Nanobody mutations against a DUF7878 domain-containing protein

The target is a DUF7878 domain-containing protein from Actinomycetes: MRIDYHGINAADLRGSTIADYLVNIEADFELSDEAGVIYSEFAFPIAELARELARWIAQGEDVATDFSFSSLSFPEPGSVTITRSGSGWTAGSMFADDRTPAPVPWAVLARGIEGFVEDVRKDVAALGIDPSFIGATRD

The starting nanobody, numbered sequentially along its chain, is: QVQLVESGGGLVQPRGSLRLSCAASGFTIKGFAMSWYRQAPGKEREMVSTISAINGRTNYSDSVKGRFTISRDNAKNTVYLHMNSLKPEDTAVYYCNAISLKNLPWGQGTQVTVSS

A model of the two together, with the target as the first chain:
Amino acid sequence: MRIDYHGINAADLRGSTIADYLVNIEADFELSDEAGVIYSEFAFPIAELARELARWIAQGEDVATDFSFSSLSFPEPGSVTITRSGSGWTAGSMFADDRTPAPVPWAVLARGIEGFVEDVRKDVAALGIDPSFIGATRD
Amino acid sequence: QVQLVESGGGLVQPRGSLRLSCAASGFTIKGFAMSWYRQAPGKEREMVSTISAINGRTNYSDSVKGRFTISRDNAKNTVYLHMNSLKPEDTAVYYCNAISLKNLPWGQGTQVTVSS
């Protein structure tokens, strides 16, 4: 699973509440696997996704239930999903085609998510915004 | 093979209308945000309009807002651009593509010419 983004910006940001950050820090977004792109979107709430994935991965494999991104910016959840599948996990989107990505081990998934969260934290900081609201994937 | 085929362009008088189509093959547009771009001679390709993968949310450049309407038909694997109130400055080759960091191949585009 790869999460790529481009053009992160806070162009519409007017306040400094956590909700303001979750809604107004946006990017062009791509979710992909080894077979190709699964789902893409514009003006995607990239910092909100990073925050929710950081919280989810921090639970650990034994505790984690399936992930379904519930965003303040969308009326329906599931733009990004991560589902237990046998001994591994599959990333997907409820709004994409009905293909089933190959499962990956939790360790591979966690490393990818940790890298993504760290990249978003750095990019949010580069916009002049304190990235602490995103949290950390580990203590 | 991934392919995008634009059609529906032509020569039109000012204040006229055109409808462009973008037929995709080799991939399914469902799950992708789709965009129209245009390129006038000697200028860089610019975004004109974008439509969301999820909820039909749309965005327009300031220069076309209120005059152009983007739509999609996932069952036909096709994106549309309805252009009203056309102006000479809308003269360009129009392209569609998916929003993707992997940069899908461009089609040949469709020429729109608005007489001055």

All structures and effects here come from computational prediction rather than measurement.

1. Does N55R+S100G+K102R favour binding or disfavour it? Prediction: Disfavours it. Arg55 in CDR2 reaches target Glu41, Ala43 and Phe74, and Arg102 in CDR3 pairs with target Glu30. However, binder positions 52, 57 and 100 lose hydrogen bonds, which may outweigh the gains. The starting design remains the parent.

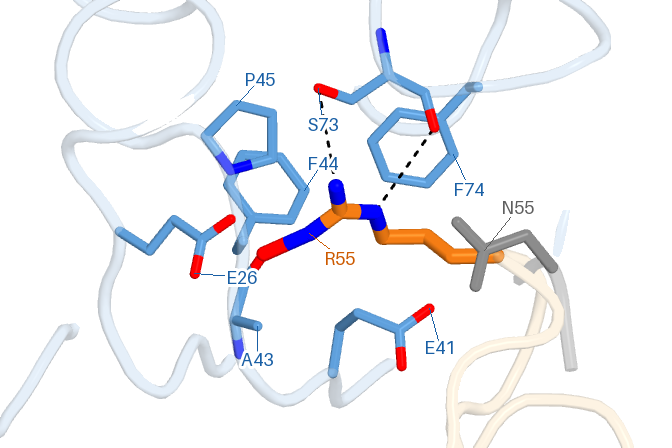
N55R near target Glu41, Ala43 and Phe74, with the old binder overlaid on the new pose (old side chain gray, new orange, target blue). These views use one predicted model apiece and draw its polar contacts as dashes; a bond that most other predictions lack is treated as absent in the text.

2. Which better describes F32Y+I99T+L101K: a stronger binder than the parent, or a weaker one? Prediction: A much weaker one, with no reliable placement. The original residues rest against target Val37, Asp28 and Tyr5, respectively. Making all three more polar may undermine that packing.

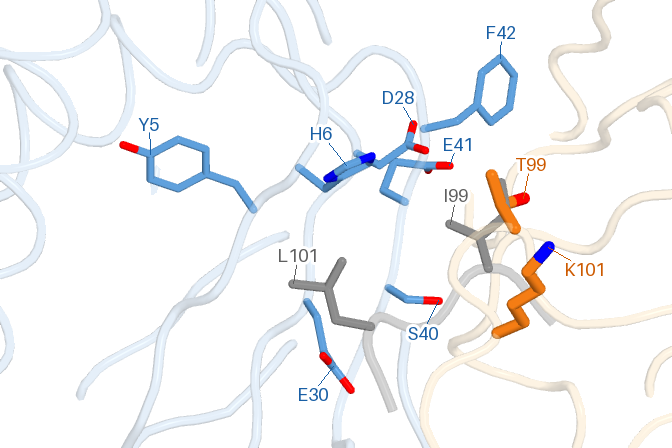
L101K and I99T on the parent's pose, near target Tyr5, Asp28 and Glu30.

3. Does T50F+A53E bring about stronger binding? Prediction: No, binding weakens greatly, and the pose is uncertain. In the parent's CDR2, Thr50 touches target Phe42, while Ala53 meets Tyr39 and bonds to Glu41 through its backbone. A bulky ring could crowd the first site, and an acid could repel Glu41.

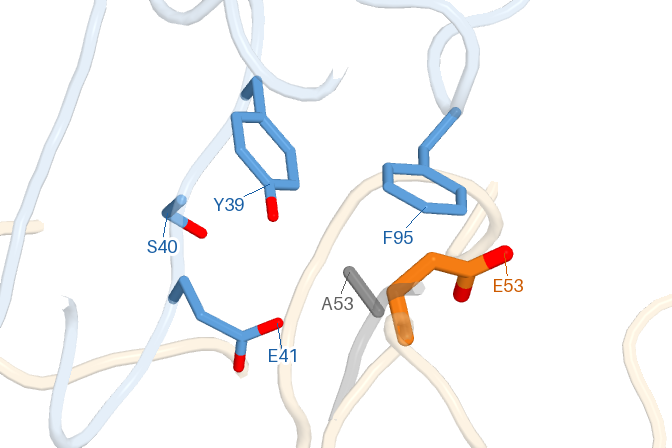
A53E beside target Tyr39 and Glu41.

4. If F32L+I51V+S100D were the only difference from the parent, would binding remain the same? Prediction: Yes, roughly. Leu32 preserves the hydrophobic contact with target Val37, and position 51 stays peripheral. Asp100 replaces a hydrogen bond to target Glu30 with a nearby like charge, apparently at little net cost. The parent is kept.

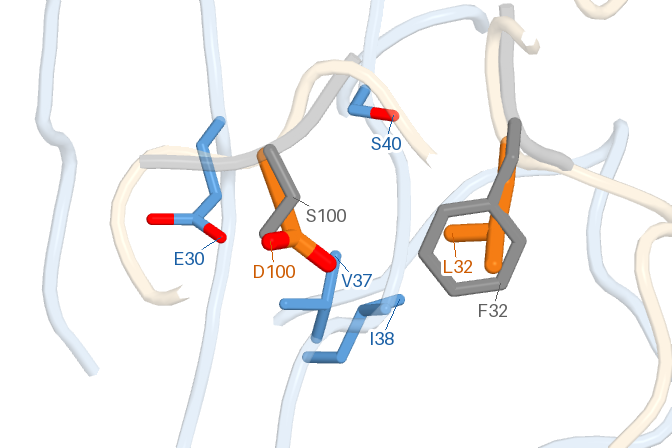
S100D and F32L near target Glu30 and Val37.

5. Does A33I+S52T+R57K sacrifice binding strength? Prediction: Yes, severely, leaving no dependable pose. The parent's Ala33 pairs backbones with target Ser40, while Ser52 and Arg57 hydrogen-bond to target Glu41 and Phe42. Branched isoleucine may obstruct such a close approach, though any of the three could be responsible.

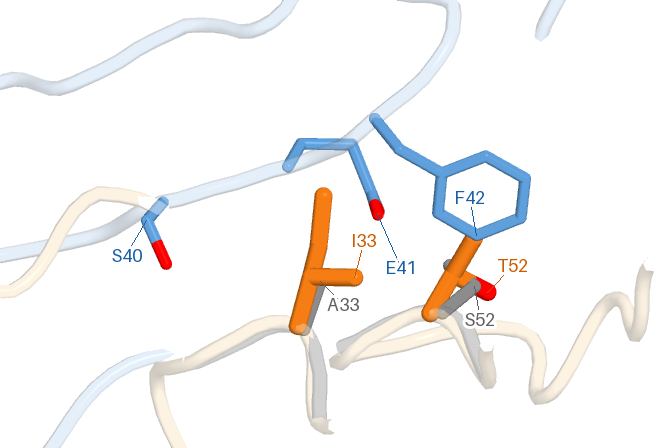
A33I and S52T on the parent's pose, near target Ser40, Glu41 and Phe42.

6. Does K30H+G31R+S52L favour binding or disfavour it? Prediction: Strongly disfavours it, and docking becomes uncertain. In the parent's CDR1, Lys30 touches target Ala96 and Gly31 pairs backbones with Ser40, where arginine may not fit. Leu52 also lacks the hydroxyl that bonded to target Glu41.

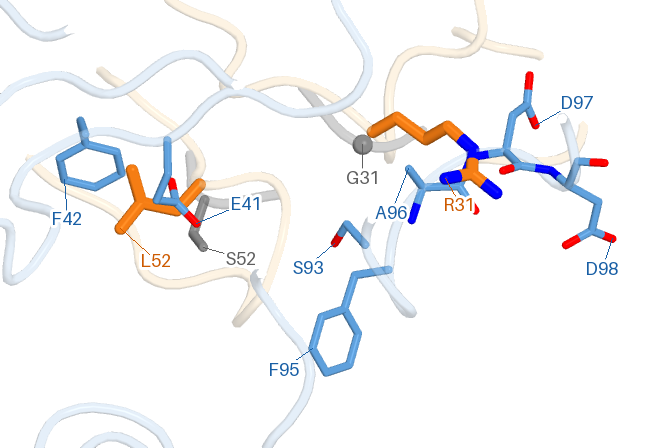
G31R and S52L on the parent's pose, near target Glu41, Phe95 and Ala96.

7. Is A53F+I54R+R57M a stronger binder than the parent, or a weaker one? Prediction: A far weaker one, without a trustworthy pose. The parent's Ile54 nestles among target Tyr39, Phe74 and Phe95, an aromatic patch probably ill suited to a charge. Phe53 also adds bulk, and Met57 cannot reproduce arginine's bond to the target backbone.

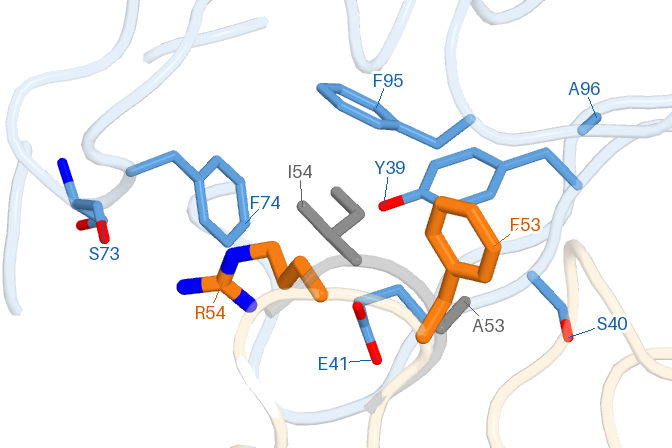
I54R and A53F on the parent's pose, near target Tyr39, Phe74 and Phe95.

8. Does G31W+I54L+R57N bring about stronger binding? Prediction: No, it weakens sharply, with no well-defined complex. Leu54 stays hydrophobic, but tryptophan may crowd the backbone pairing with target Ser40, and Asn57 may fall short of target Phe42.

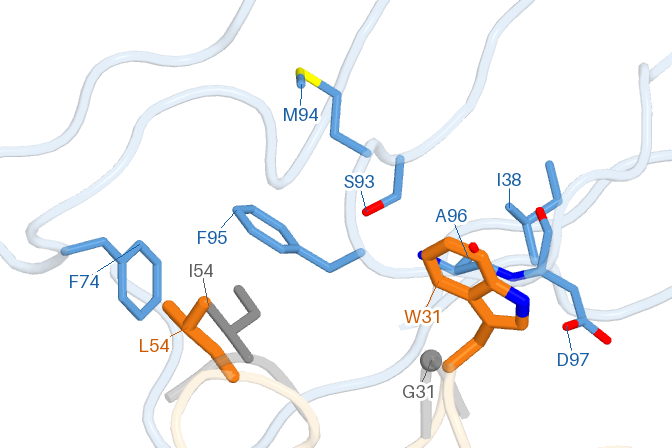
I54L and G31W on the parent's pose, near target Ile38, Phe74 and Phe95.

9. With K30V+A53N as the only difference, would binding remain the same? Prediction: No, it would fall steeply, and the placement is unreliable. Val30 removes a positive charge near target Ala96 and acidic Asp97. Asn53 puts a larger, polar group where alanine met target Tyr39. Either could be costly.

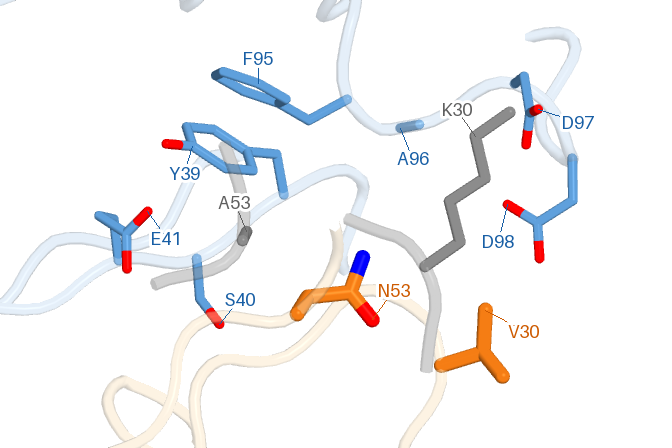
A53N and K30V near target Tyr39, Ala96 and Asp97.

10. Does A53L+I54R+S100A sacrifice binding strength? Prediction: Yes, heavily, and no convincing pose emerges. Ala100 cannot keep serine's bond to target Glu30, but variant 4 tolerated that loss. The likelier problem is added bulk and charge facing the target's aromatic patch.

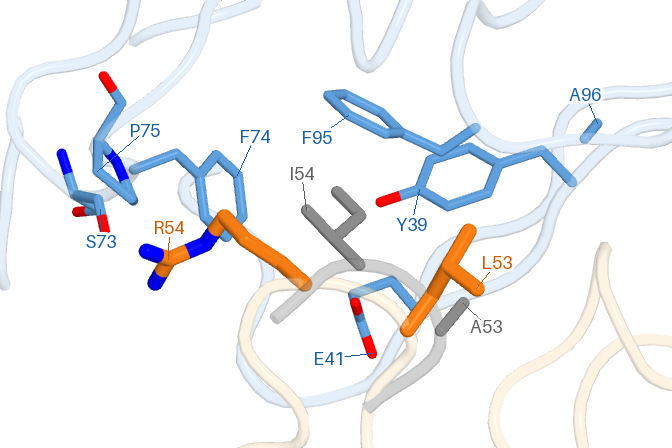
I54R and A53L on the parent's pose, near target Tyr39, Phe74 and Phe95.

11. Does G31A+S100P+K102S favour binding or disfavour it? Prediction: Favours it. Ala31 retains the backbone pairing with target Ser40 and adds contact with Ala96. Pro100 gives up the hydrogen bond to target Glu30, but Ser102 now bonds there, and binder Leu101 gains target Phe29. Proline may help by stiffening CDR3, though no mutation is tested alone. This variant becomes the parent.

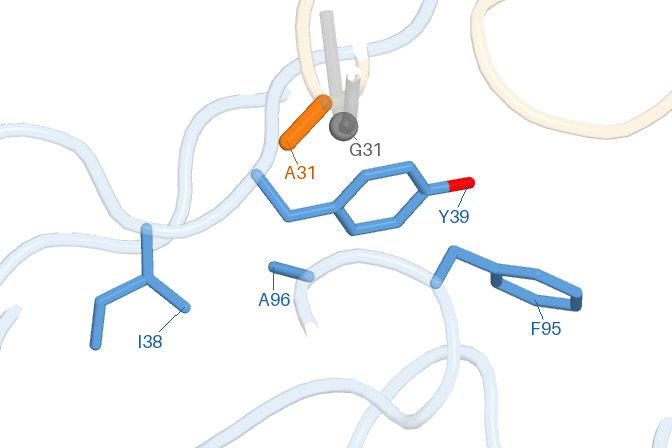
G31A near target Tyr39, Phe95 and Ala96.

12. Which better describes A31S+I99T+L101V: stronger than the parent, or weaker? Prediction: Weaker. Ser31 and Thr99 add hydrogen bonds to target Ile38 and Ser40. But the shorter Val101 loses leucine's contacts with target Asp4, Tyr5 and Phe29, and binder Ser102 loses a bond to Glu30. The new bonds seem insufficient compensation.

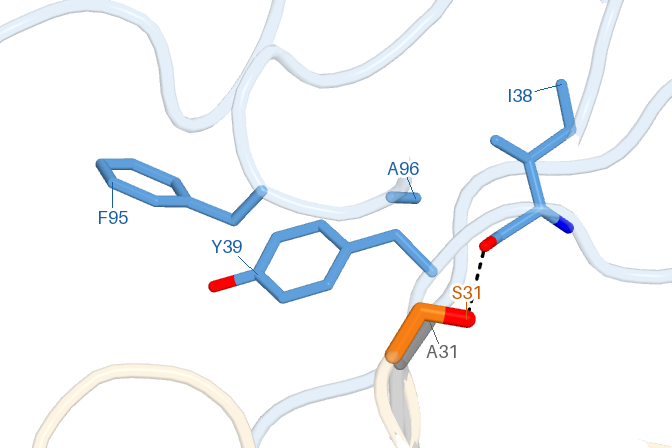
A31S near target Ile38 and Ala96.

13. Does T28S+N55R bring about stronger binding? Prediction: No, it roughly matches the parent. Position 28 only grazes the target either way. Arg55, unlike asparagine, engages target Glu41, Ala43 and Phe74, and binder Arg57 pairs with target Glu26. Binder Ser52 and Arg57 lose their earlier hydrogen bonds, however, suggesting an even trade.

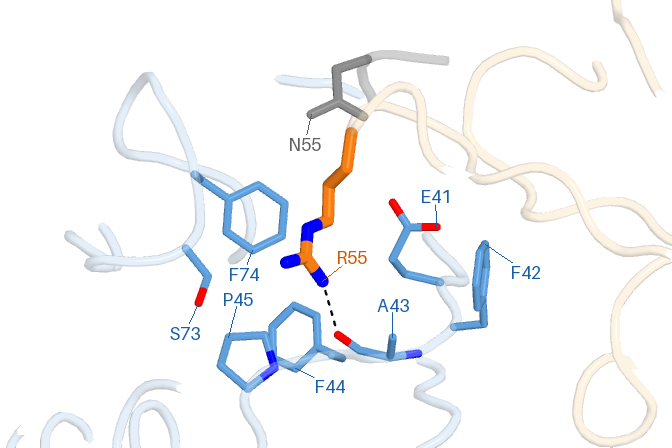
N55R near target Glu41, Ala43 and Phe74.

14. If N55R+N103L were the only difference, would binding remain the same? Prediction: Yes, approximately. Arg55 now also forms a salt bridge with target Glu26 and bonds to Ser73, while Leu103 merely brushes target Val37. The same two CDR2 hydrogen bonds disappear, so Arg55 again seems to displace its neighbours' interactions. The parent stays variant 11.

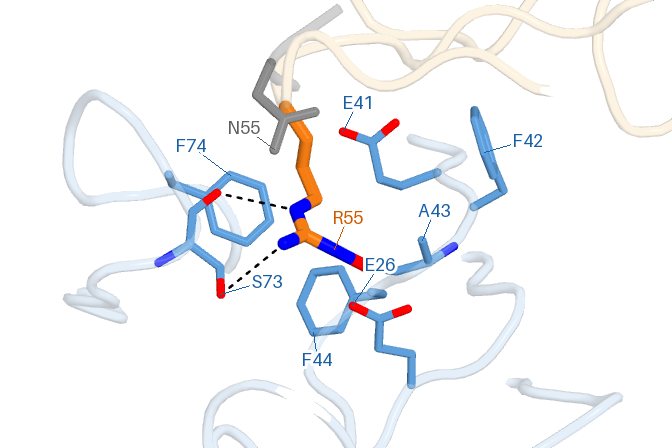
N55R near target Glu26, Ala43 and Ser73, with the old binder overlaid on the new pose.

15. Does A33S+S52R+L101A sacrifice binding strength? Prediction: Yes, drastically, leaving the pose unresolved. Ser33 adds polarity at the backbone pairing with target Ser40, Arg52 replaces a small partner of target Glu41, and Ala101 removes most of a well-packed side chain. This variant alone cannot apportion the loss.

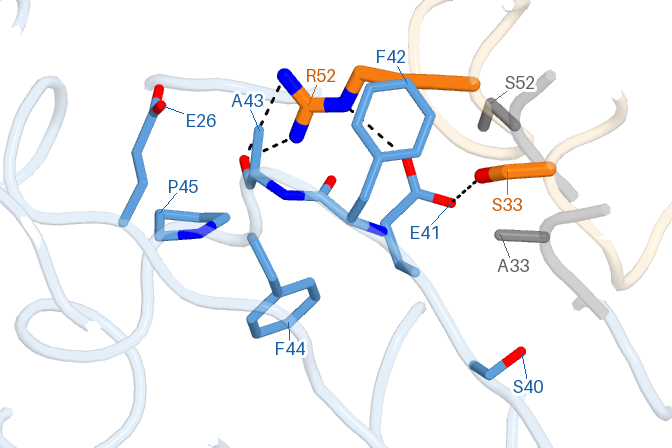
S52R and A33S near target Ser40, Glu41 and Phe42.

16. Does T50S+S52R favour binding or disfavour it? Prediction: Favours it. Where serine bonded to target Glu41, Arg52 lies along Glu41, Phe42 and Ala43 and hydrogen-bonds to the backbone of the last two. Ser50 still touches target Phe42 and may leave arginine more room. Variant 15's loss therefore probably reflects its other mutations, or its retention of Thr50. This becomes the parent.

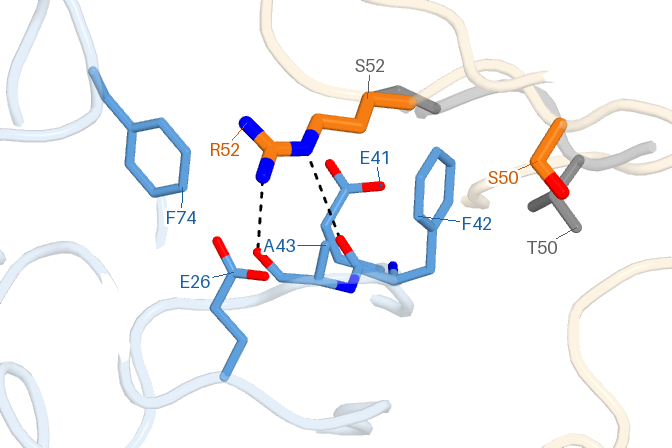
S52R and T50S near target Glu41, Phe42 and Ala43.

17. Is A31G+I51L+A53M a stronger binder than the parent, or a weaker one? Prediction: A weaker one. Gly31 loses alanine's contact with target Phe95, which Met53 picks up, while Leu51 remains peripheral. Binder Phe32, Ile54 and Asn59 each lose a contact, so methionine's bulk may unsettle the fit.

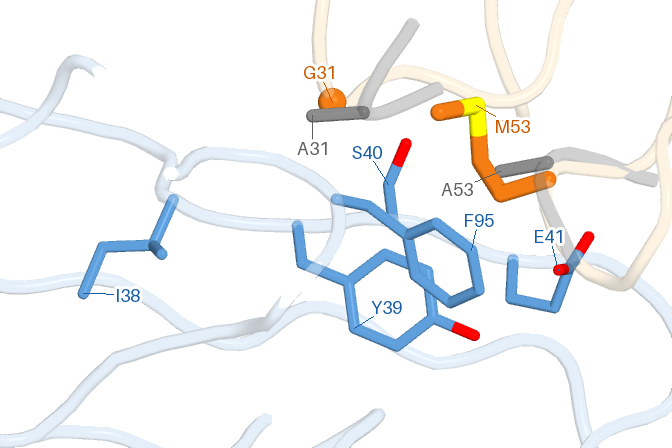
A53M and A31G near target Tyr39, Ser40 and Phe95.

18. Does A31L+I51V+P100F bring about stronger binding? Prediction: No, binding weakens greatly. Leu31 keeps its bond to target Ser40 and touches Phe95 and Ala96, Val51 stays marginal, and Phe100 meets target His6 and Asp28. Binder Leu101 loses target Tyr5 and Ile54 loses Met94, but the contacts do not readily explain so large a drop.

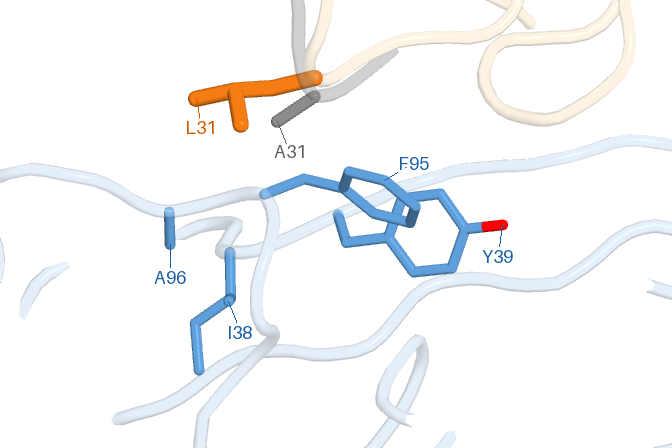
A31L near target Tyr39, Phe95 and Ala96.

The best design is variant 16, which carries G31A+T50S+S52R+S100P+K102S and is predicted to bind far better than the start, in a well-defined pose: QVQLVESGGGLVQPRGSLRLSCAASGFTIKAFAMSWYRQAPGKEREMVSSIRAINGRTNYSDSVKGRFTISRDNAKNTVYLHMNSLKPEDTAVYYCNAIPLSNLPWGQGTQVTVSS

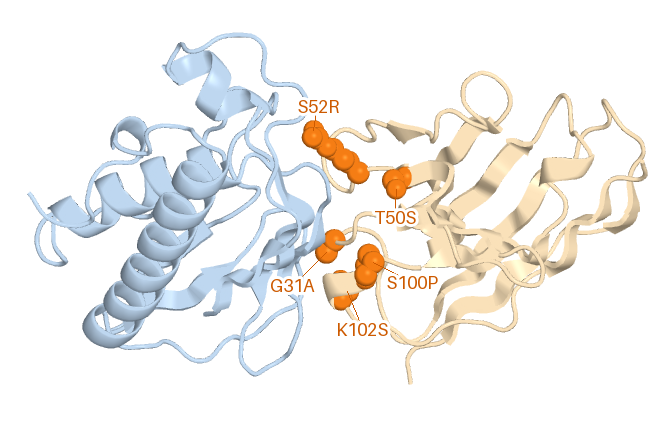
The final complex, with the target pale blue, the binder pale orange and the side chains that differ from the start as orange spheres.

The predictions favour a binder that lies closely along target Tyr39 to Ala43. Small residues suit this approach: Ala31 and Ala33 pair backbones with target Ser40, and Ala53 bonds to Glu41. Arg52, accompanied by Ser50, reaches the backbone of target Phe42 and Ala43. On one side, hydrophobic Ile54 meets target Phe74, Met94 and Phe95, and positive Lys30 pairs with Asp97. On the other, Leu101 covers target Tyr5 and Phe29, with Pro100 beside it and polar Ser102 bonding to target Glu30 and Ser40.

The predictions argue against enlarging binder positions 31, 33 or 53 beyond alanine, placing a charge at 54, or shortening or charging Leu101, although each of these was tried only alongside other mutations. Arg55 brings no evident net gain, a reminder to weigh new contacts against those they displace.